The target is translation initiation factor IF-1 from Candidatus Absconditabacteria.

Target sequence: MSNQDAIVVEGVVEKILGGGDYQIKIDDMDMVVKAYASGKIKKNNIKIIEGDRVQVELNEYDPQKGRIIYRSNISK

Starting nanobody, numbered sequentially along the chain: QVQLVESGGGLVQPGRSLRLSCAASGYIPSDSTRAWYRQAPGKQRELVASIFRGGDTLYADSVKGRFTISRDNGKNTVYLQMNSLKPEDTAVYYCNVKRNAYWGQGTQVTVSS

Here is the predicted structure of the unmutated complex.
Amino acid sequence: MSNQDAIVVEGVVEKILGGGDYQIKIDDMDMVVKAYASGKIKKNNIKIIEGDRVQVELNEYDPQKGRIIYRSNISK
Amino acid sequence: QVQLVESGGGLVQPGRSLRLSCAASGYIPSDSTRAWYRQAPGKQRELVASIFRGGDTLYADSVKGRFTISRDNGKNTVYLQMNSLKPEDTAVYYCNVKRNAYWGQGTQVTVSS
């Protein structure tokens, strides 16, 4: 599957943008990613809020866009 | 079968340069997203640099401005040019094609004063 080629990074939800999008500050990188929740996140009714730690699958062509694939239970 | 071979590591003094290479063999698209990770003793493996299918690059803050990722699609090889090396860059460096699917054996970089 083409999604298995993606780079996965970790970060913190900095801002809820509306329209299903989130602004994520990526750990140890001076970058911010605009990401949407994966279908699995939505299907499992996982609510994502500011301060949550997440894993983001980066777009193959544009690393400033991504998809949230995991929300950590450890928010610190 | 995909095999990745990292090379170019060594022992260098602070402020020097090294160029790492990662040659891929087997069936992979030459424009696949490629990445360099590193792991220092007692630390988790961390992303250092990536080159995406569209040609955009990404760098960890700790190496930005000092390291450059590049590739030669004709040789199916990705490079990491490491300038201004610091002791904090000491680690085993791994190249990666596809998340968690294919990894090389790693090449040791040691920066010691």

All structures and binding effects here are computed, and only experiments could confirm them.

What does K98G do in the binder's CDR3, where Lys98 rests against the target's Asp5? The change is predicted to stabilize the complex and becomes the baseline. Gly98 only grazes the target's Gln4, Asp5 and Ala6, so the gain may come from extra room or backbone freedom beside this loop.

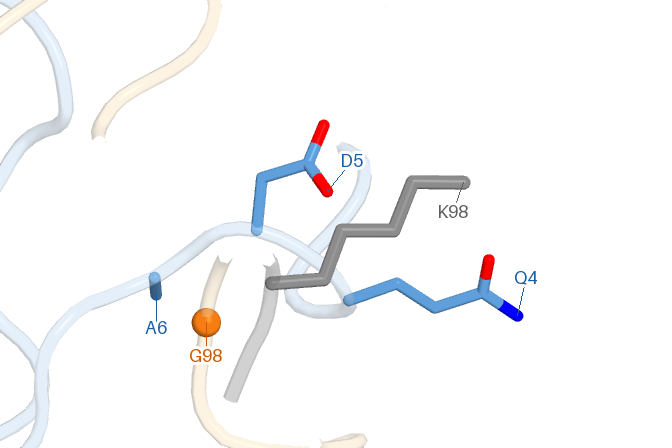
K98G beside target Gln4, Asp5 and Ala6, with the old side chain gray, the new one orange and target residues blue. Dashes in these pictures mark polar contacts in a single prediction; a bond that most other predictions lack is treated as absent in the text.

How does T33V/R99H compare? In CDR1, Thr33 touches the target's Ile7. In CDR3, Arg99 contacts target Asn3 and Val8, hydrogen-bonds to the Asn3 and Ala6 backbones, and forms a salt bridge with Glu57. The variant is expected to be a stronger binder, and both changes are kept. Val33 meets Ile7 and Glu60, while His99 just brushes Asn3 and Asp5. Replacing threonine's hydroxyl with a methyl may suit the nonpolar Ile7, but neither change is tested alone.

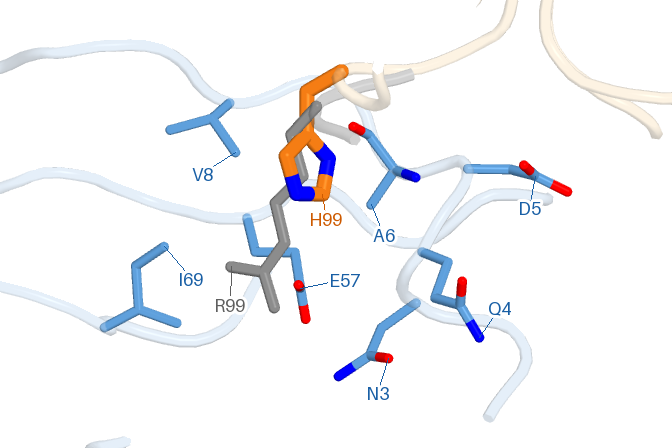
R99H among target residues including Asn3, Asp5, Val8 and Glu57.

What follows from N100R, given that CDR3's Asn100 hydrogen-bonds to the target's Asp5? Predicted stability is about the same, and the baseline stays. Arg100 loses that bond and skims Gln4, apparently finding no partner for its charge.

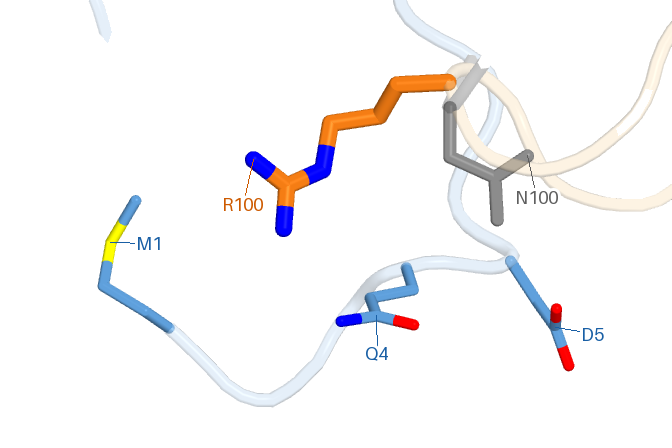
N100R near target Met1, Gln4 and Asp5.

Does A101P matter, at a CDR3 alanine with no lasting target contact? Binding is expected to be essentially unchanged, so Ala101 remains. Proline makes no lasting contact either, which probably explains the tolerance.

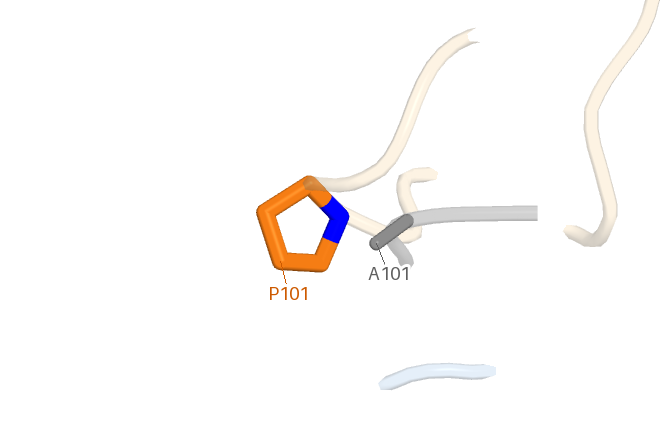
A101P, with no target residue near enough to be drawn.

What about R53S in CDR2? Arg53 lies against the target's Glu60 and Tyr61, holding Glu60 through both a salt bridge and a backbone hydrogen bond. The change is predicted to destabilize the complex greatly. Ser53 keeps no steady contact, probably because it lacks the reach and charge to engage the acidic loop.

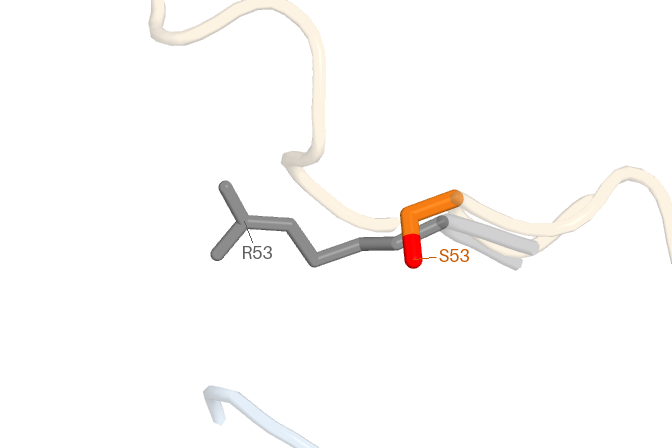
R53S, with the old binder laid onto the new pose and no target residue close enough to draw.

How does A35R fare, where CDR1's Ala35 lightly touches the target's Ile7? A much weaker binder is expected, and the model cannot place it reliably. A long, charged side chain probably does not fit beside the nonpolar isoleucine.

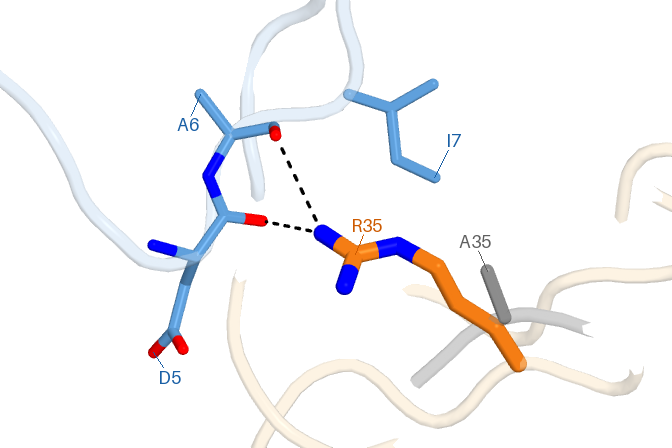
A35R near target Asp5, Ala6 and Ile7.

What happens with F52L/L58Y, both in CDR2? Phe52 sits against the target's Ile7, Leu58, Asn59, Glu60 and Pro63, while the binder's own Leu58 touches target Met31 and Pro63. The pair is predicted to destabilize the complex severely, leaving its arrangement uncertain. Losing the phenylalanine ring, adding tyrosine's bulk, or both could spoil the nonpolar fit.

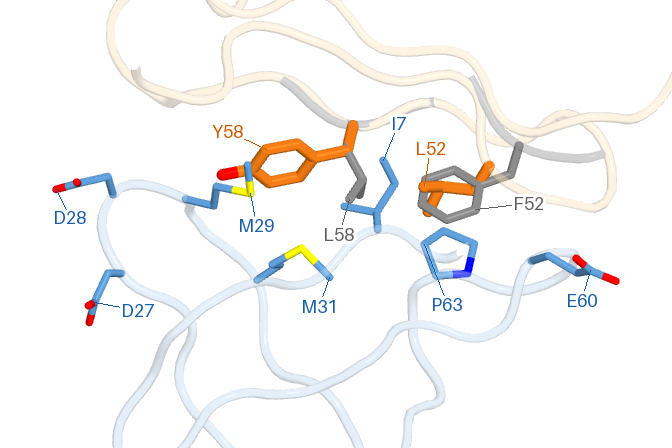
F52L/L58Y laid onto the earlier design's pose, near target Ile7, Met29, Met31, Glu60 and Pro63.

What is the effect of R53P/N100Q, which replaces the binder's partners for target Glu60 and Tyr61 (Arg53) and Asp5 (Asn100)? This is expected to be a far weaker binder, and no dependable binding geometry emerges. Proline has neither a charge nor a backbone NH to offer. That fits the earlier loss with serine, although Gln100 may contribute.

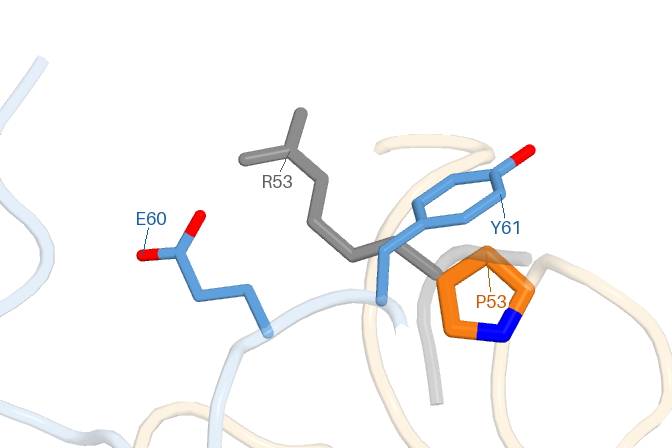
R53P beside target Glu60 and Tyr61.

How does F52V/G54L turn out? In CDR2, Phe52 spans the target patch from Ile7 to Pro63, and Gly54 grazes Glu60 and Tyr61. A large destabilization of the complex is predicted. Leu54 leans on Tyr61, but Val52 retains only Glu60 and Pro63. Valine seems too short to cover the patch, though leucine could also strain a loop built around glycine.

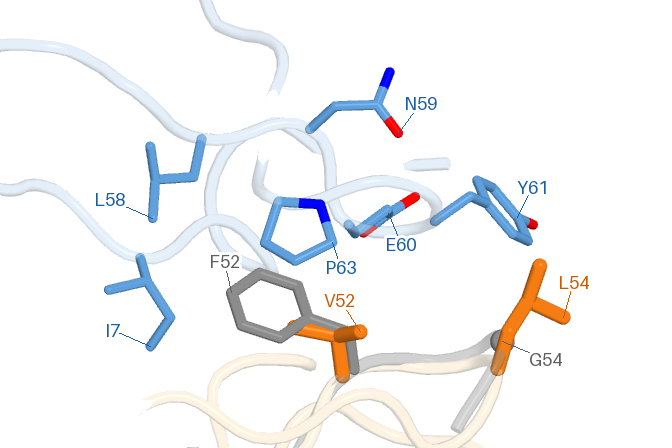
F52V/G54L near target Ile7, Leu58, Glu60, Tyr61 and Pro63.

And F52L/L58G, which alters the ring against target Ile7 and Pro63 and the leucine against target Met31 and Pro63? The variant is expected to bind much more weakly, and its position on the target is unresolved. Both changes remove nonpolar surface, a plausible cause. Because Leu52 is present here too, the two trials at binder position 58 cannot establish what that site prefers.

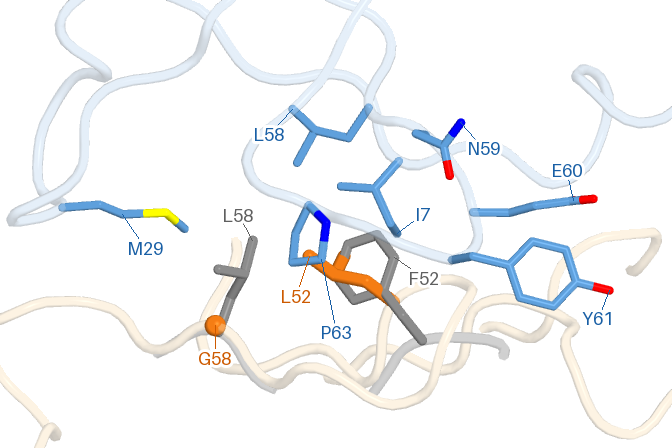
F52L/L58G laid onto the earlier design's pose, near target Ile7, Met29, Leu58, Glu60 and Pro63.

What comes of F52V/V97D? Phe52 covers the patch around the target's Ile7 and Pro63, whereas CDR3's Val97 has no steady contact. These changes are predicted to destabilize the complex sharply. Val52 holds only Pro63, and a new hydrogen bond from binder Arg53 to target Tyr61 evidently does not compensate. Asp97 also comes near the target's Asp5, where like charges may repel.

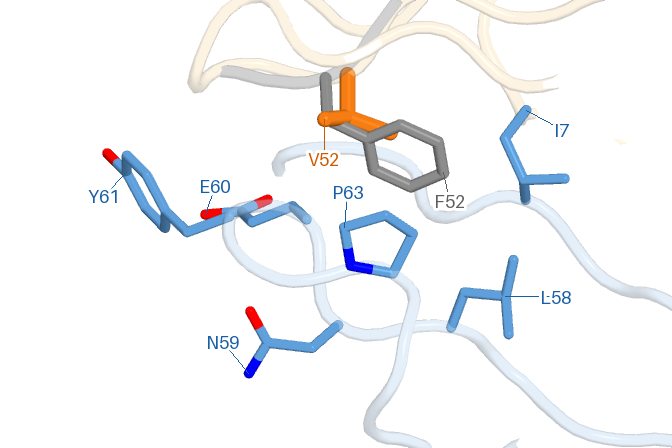
F52V near target Ile7, Leu58, Glu60 and Pro63.

Where does F52I/Y59S lead, changing that same ring along with CDR2's Tyr59, which brushes the target's Met29? The expected result is a far weaker binder with no trustworthy placement. Branched isoleucine may be a poor substitute for a broad, flat ring, but the loss of Tyr59 cannot be ruled out as a cause.

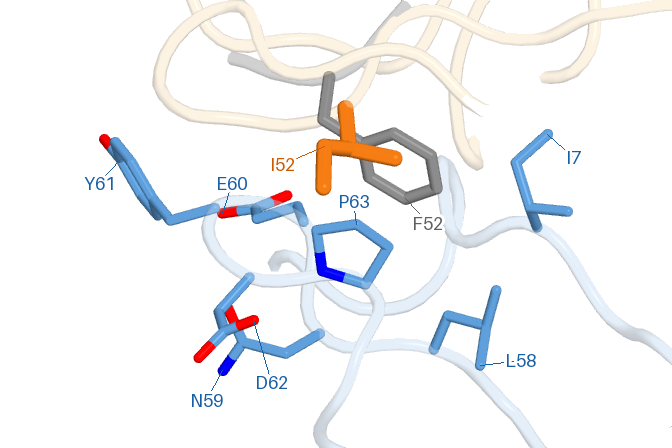
F52I laid onto the earlier design's pose, near target Ile7, Leu58, Glu60 and Pro63.

What does A35G/N100R do, with binder Ala35 grazing the target's Ile7 and binder Asn100 hydrogen-bonded to Asp5? It is predicted to stabilize the complex greatly and becomes the baseline. Arg100 now forms a salt bridge with Asp5 and lies against Gln4, and both it and His99 make backbone hydrogen bonds with Gln4. Binder Leu47 gains contact with Ile7, and Val97 with Asp5, while Phe52 lets go of Asn59.

Since N100R alone made little difference, Gly35 appears to matter, by itself or together with the arginine. It still only grazes Ile7, but removing a methyl group may let the target's N-terminal segment settle against CDR3.

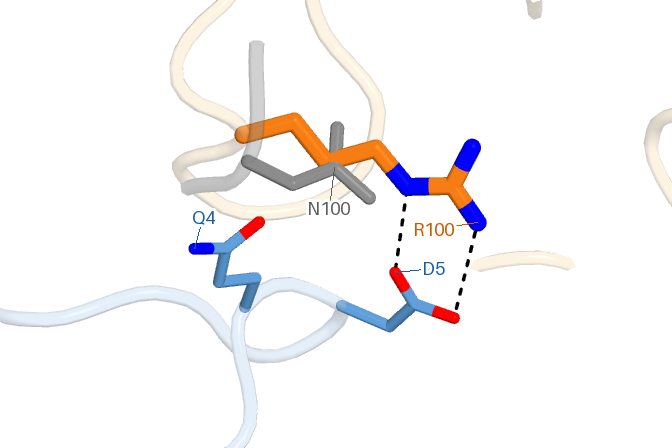
N100R beside target Gln4 and Asp5.

How does G35F/V97Y compare, when binder Gly35 lies just beside the target's Ile7 and Val97 rests on Asp5? A much weaker binder is expected, with no clear docking arrangement. Two added rings probably crowd this segment of the target, consistent with the result for arginine at position 35.

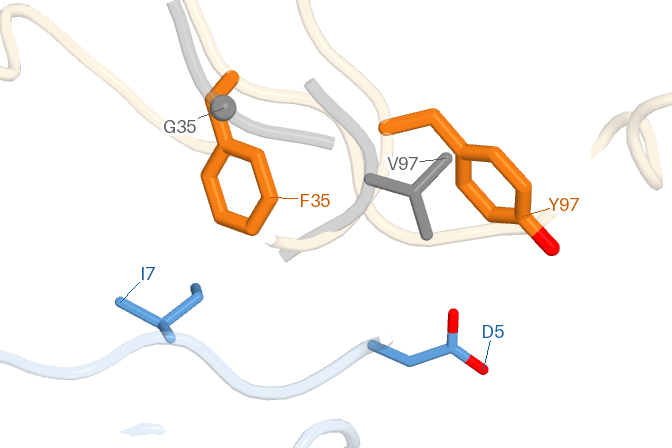
G35F/V97Y near target Asp5 and Ile7.

What about V33Y, at the CDR1 valine that touches the target's Ile7 and Glu60? The change is predicted to destabilize the complex heavily, and the binder's placement becomes unreliable. The space between these residues likely accommodates a compact side chain but not tyrosine.

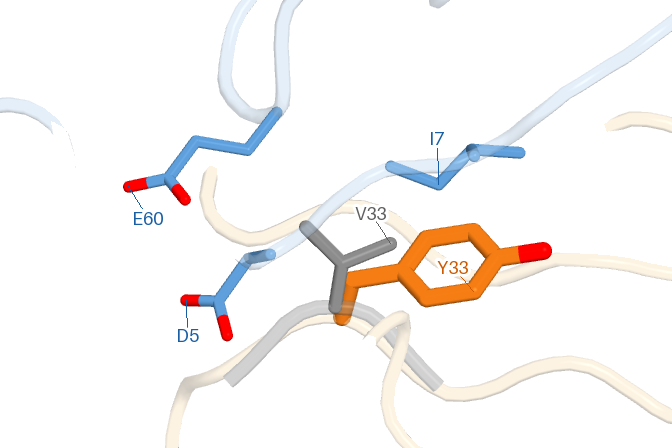
V33Y near target Asp5, Ile7 and Glu60.

What happens with V33A/F52L, where both original residues contact the target's Ile7 and Glu60, and Phe52 also meets Leu58 and Pro63? This variant is expected to be a far weaker binder. Ala33 loses Glu60, and Leu52 loses target Leu58. Binder Leu47 leaves Ile7, and the backbone bond to Glu60 passes from Arg53 to Gly54. Two smaller side chains probably leave the shared patch underfilled.

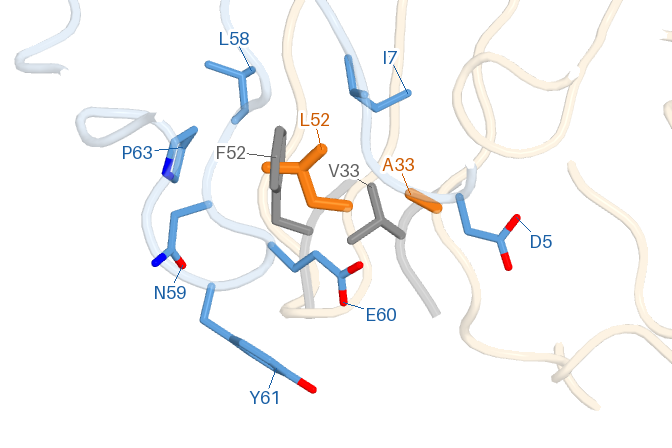
V33A/F52L near target Ile7, Leu58, Glu60 and Pro63.

How does CDR3 respond to G98P/R100H? Gly98 skims the target from Gln4 to Ile7, while Arg100 engages Gln4 and pairs with Asp5. The complex is predicted to be greatly destabilized. Pro98 presses against Ala6 and Ile7, but His100 has no lasting contact, His99 loses its bonds to Ala6, and Val97 leaves Asp5. Proline may distort the loop, and the shorter, mostly neutral histidine is unlikely to replace the salt bridge.

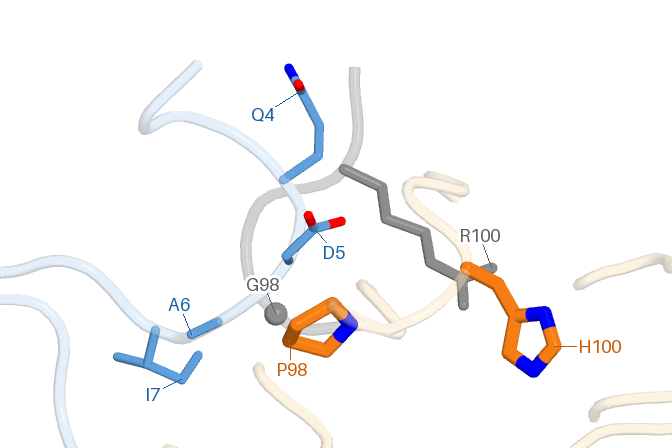
G98P/R100H beside target Gln4, Asp5, Ala6 and Ile7.

What is the effect of G98R/H99R? Binder Gly98 lightly touches the target's N-terminal segment, and His99 contacts Gln4 and Val8 while hydrogen-bonding to the Gln4 and Ala6 backbones. Much weaker binding is expected. Arg98 gains a salt bridge with Asp5, yet Arg99 keeps only Val8, Arg100 loses Gln4, and Val97 loses Asp5. The new charge pair apparently cannot make up for the lost backbone pairing.

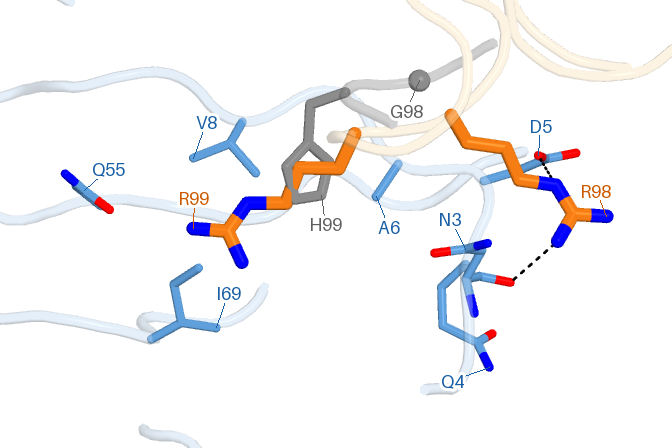
G98R/H99R near target Gln4, Asp5, Ala6 and Val8.

What follows from V33P/D56S? Val33 touches the target's Ile7 and Glu60, and CDR2's Asp56 rests on Pro63, close to the like-charged Asp62. The pair is predicted to destabilize the complex markedly. Pro33 and Ser56 keep the same packing partners, so the local contacts do not explain the loss. Elsewhere, binder Leu47 leaves Ile7, His99 and Arg100 each lose a bond to Gln4, and Glu46 approaches the target's Asp28. Proline may shift the whole fit, though its effect is not isolated.

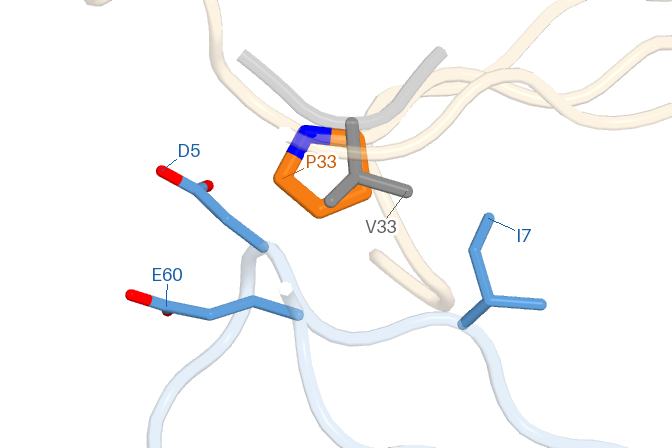
V33P near target Asp5, Ile7 and Glu60.

The best design overall carries T33V/A35G/K98G/R99H/N100R. It is expected to be a far stronger binder than the starting nanobody, and its interface is modelled with confidence.

Final sequence: QVQLVESGGGLVQPGRSLRLSCAASGYIPSDSVRGWYRQAPGKQRELVASIFRGGDTLYADSVKGRFTISRDNGKNTVYLQMNSLKPEDTAVYYCNVGHRAYWGQGTQVTVSS

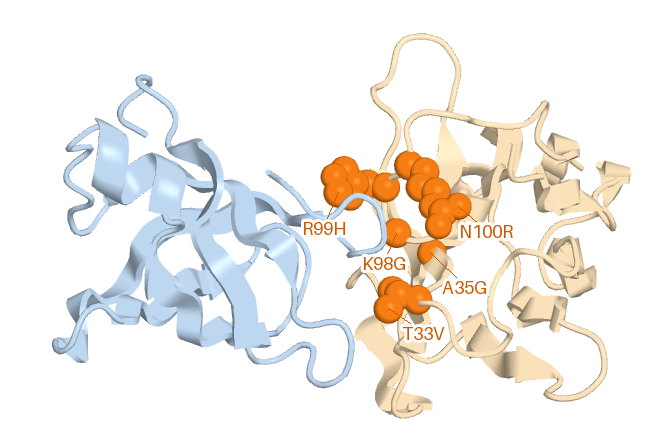
The final complex, with the target pale blue, the binder pale orange and side chains that differ from the start as orange spheres.

For this target, the predictions favor a close nonpolar fit around Ile7, supplied by binder Val33, Leu47, Ser50 and Phe52. Position 33 suits a compact side chain such as valine, and position 52 appears to need its ring. Every variant with an aliphatic residue there is predicted to bind far more weakly, though each carries another change. Binder Leu58 extends the nonpolar contact to Met31 and Pro63, and framework Asp61, never varied, hydrogen-bonds to the target backbone from Asp28 to Asp30.

The predictions also favor arginine at position 53 facing the target's Glu60 and, with Gly35 present, at position 100 facing Asp5. Glycines at 35 and 98 seem to leave room for His99 and Arg100 to pair with the target backbone around Gln4 and Ala6. They argue against bulk at positions 33, 35 and 98, against shrinking Phe52 or replacing Arg53, and against adding a salt bridge at the expense of that backbone pairing.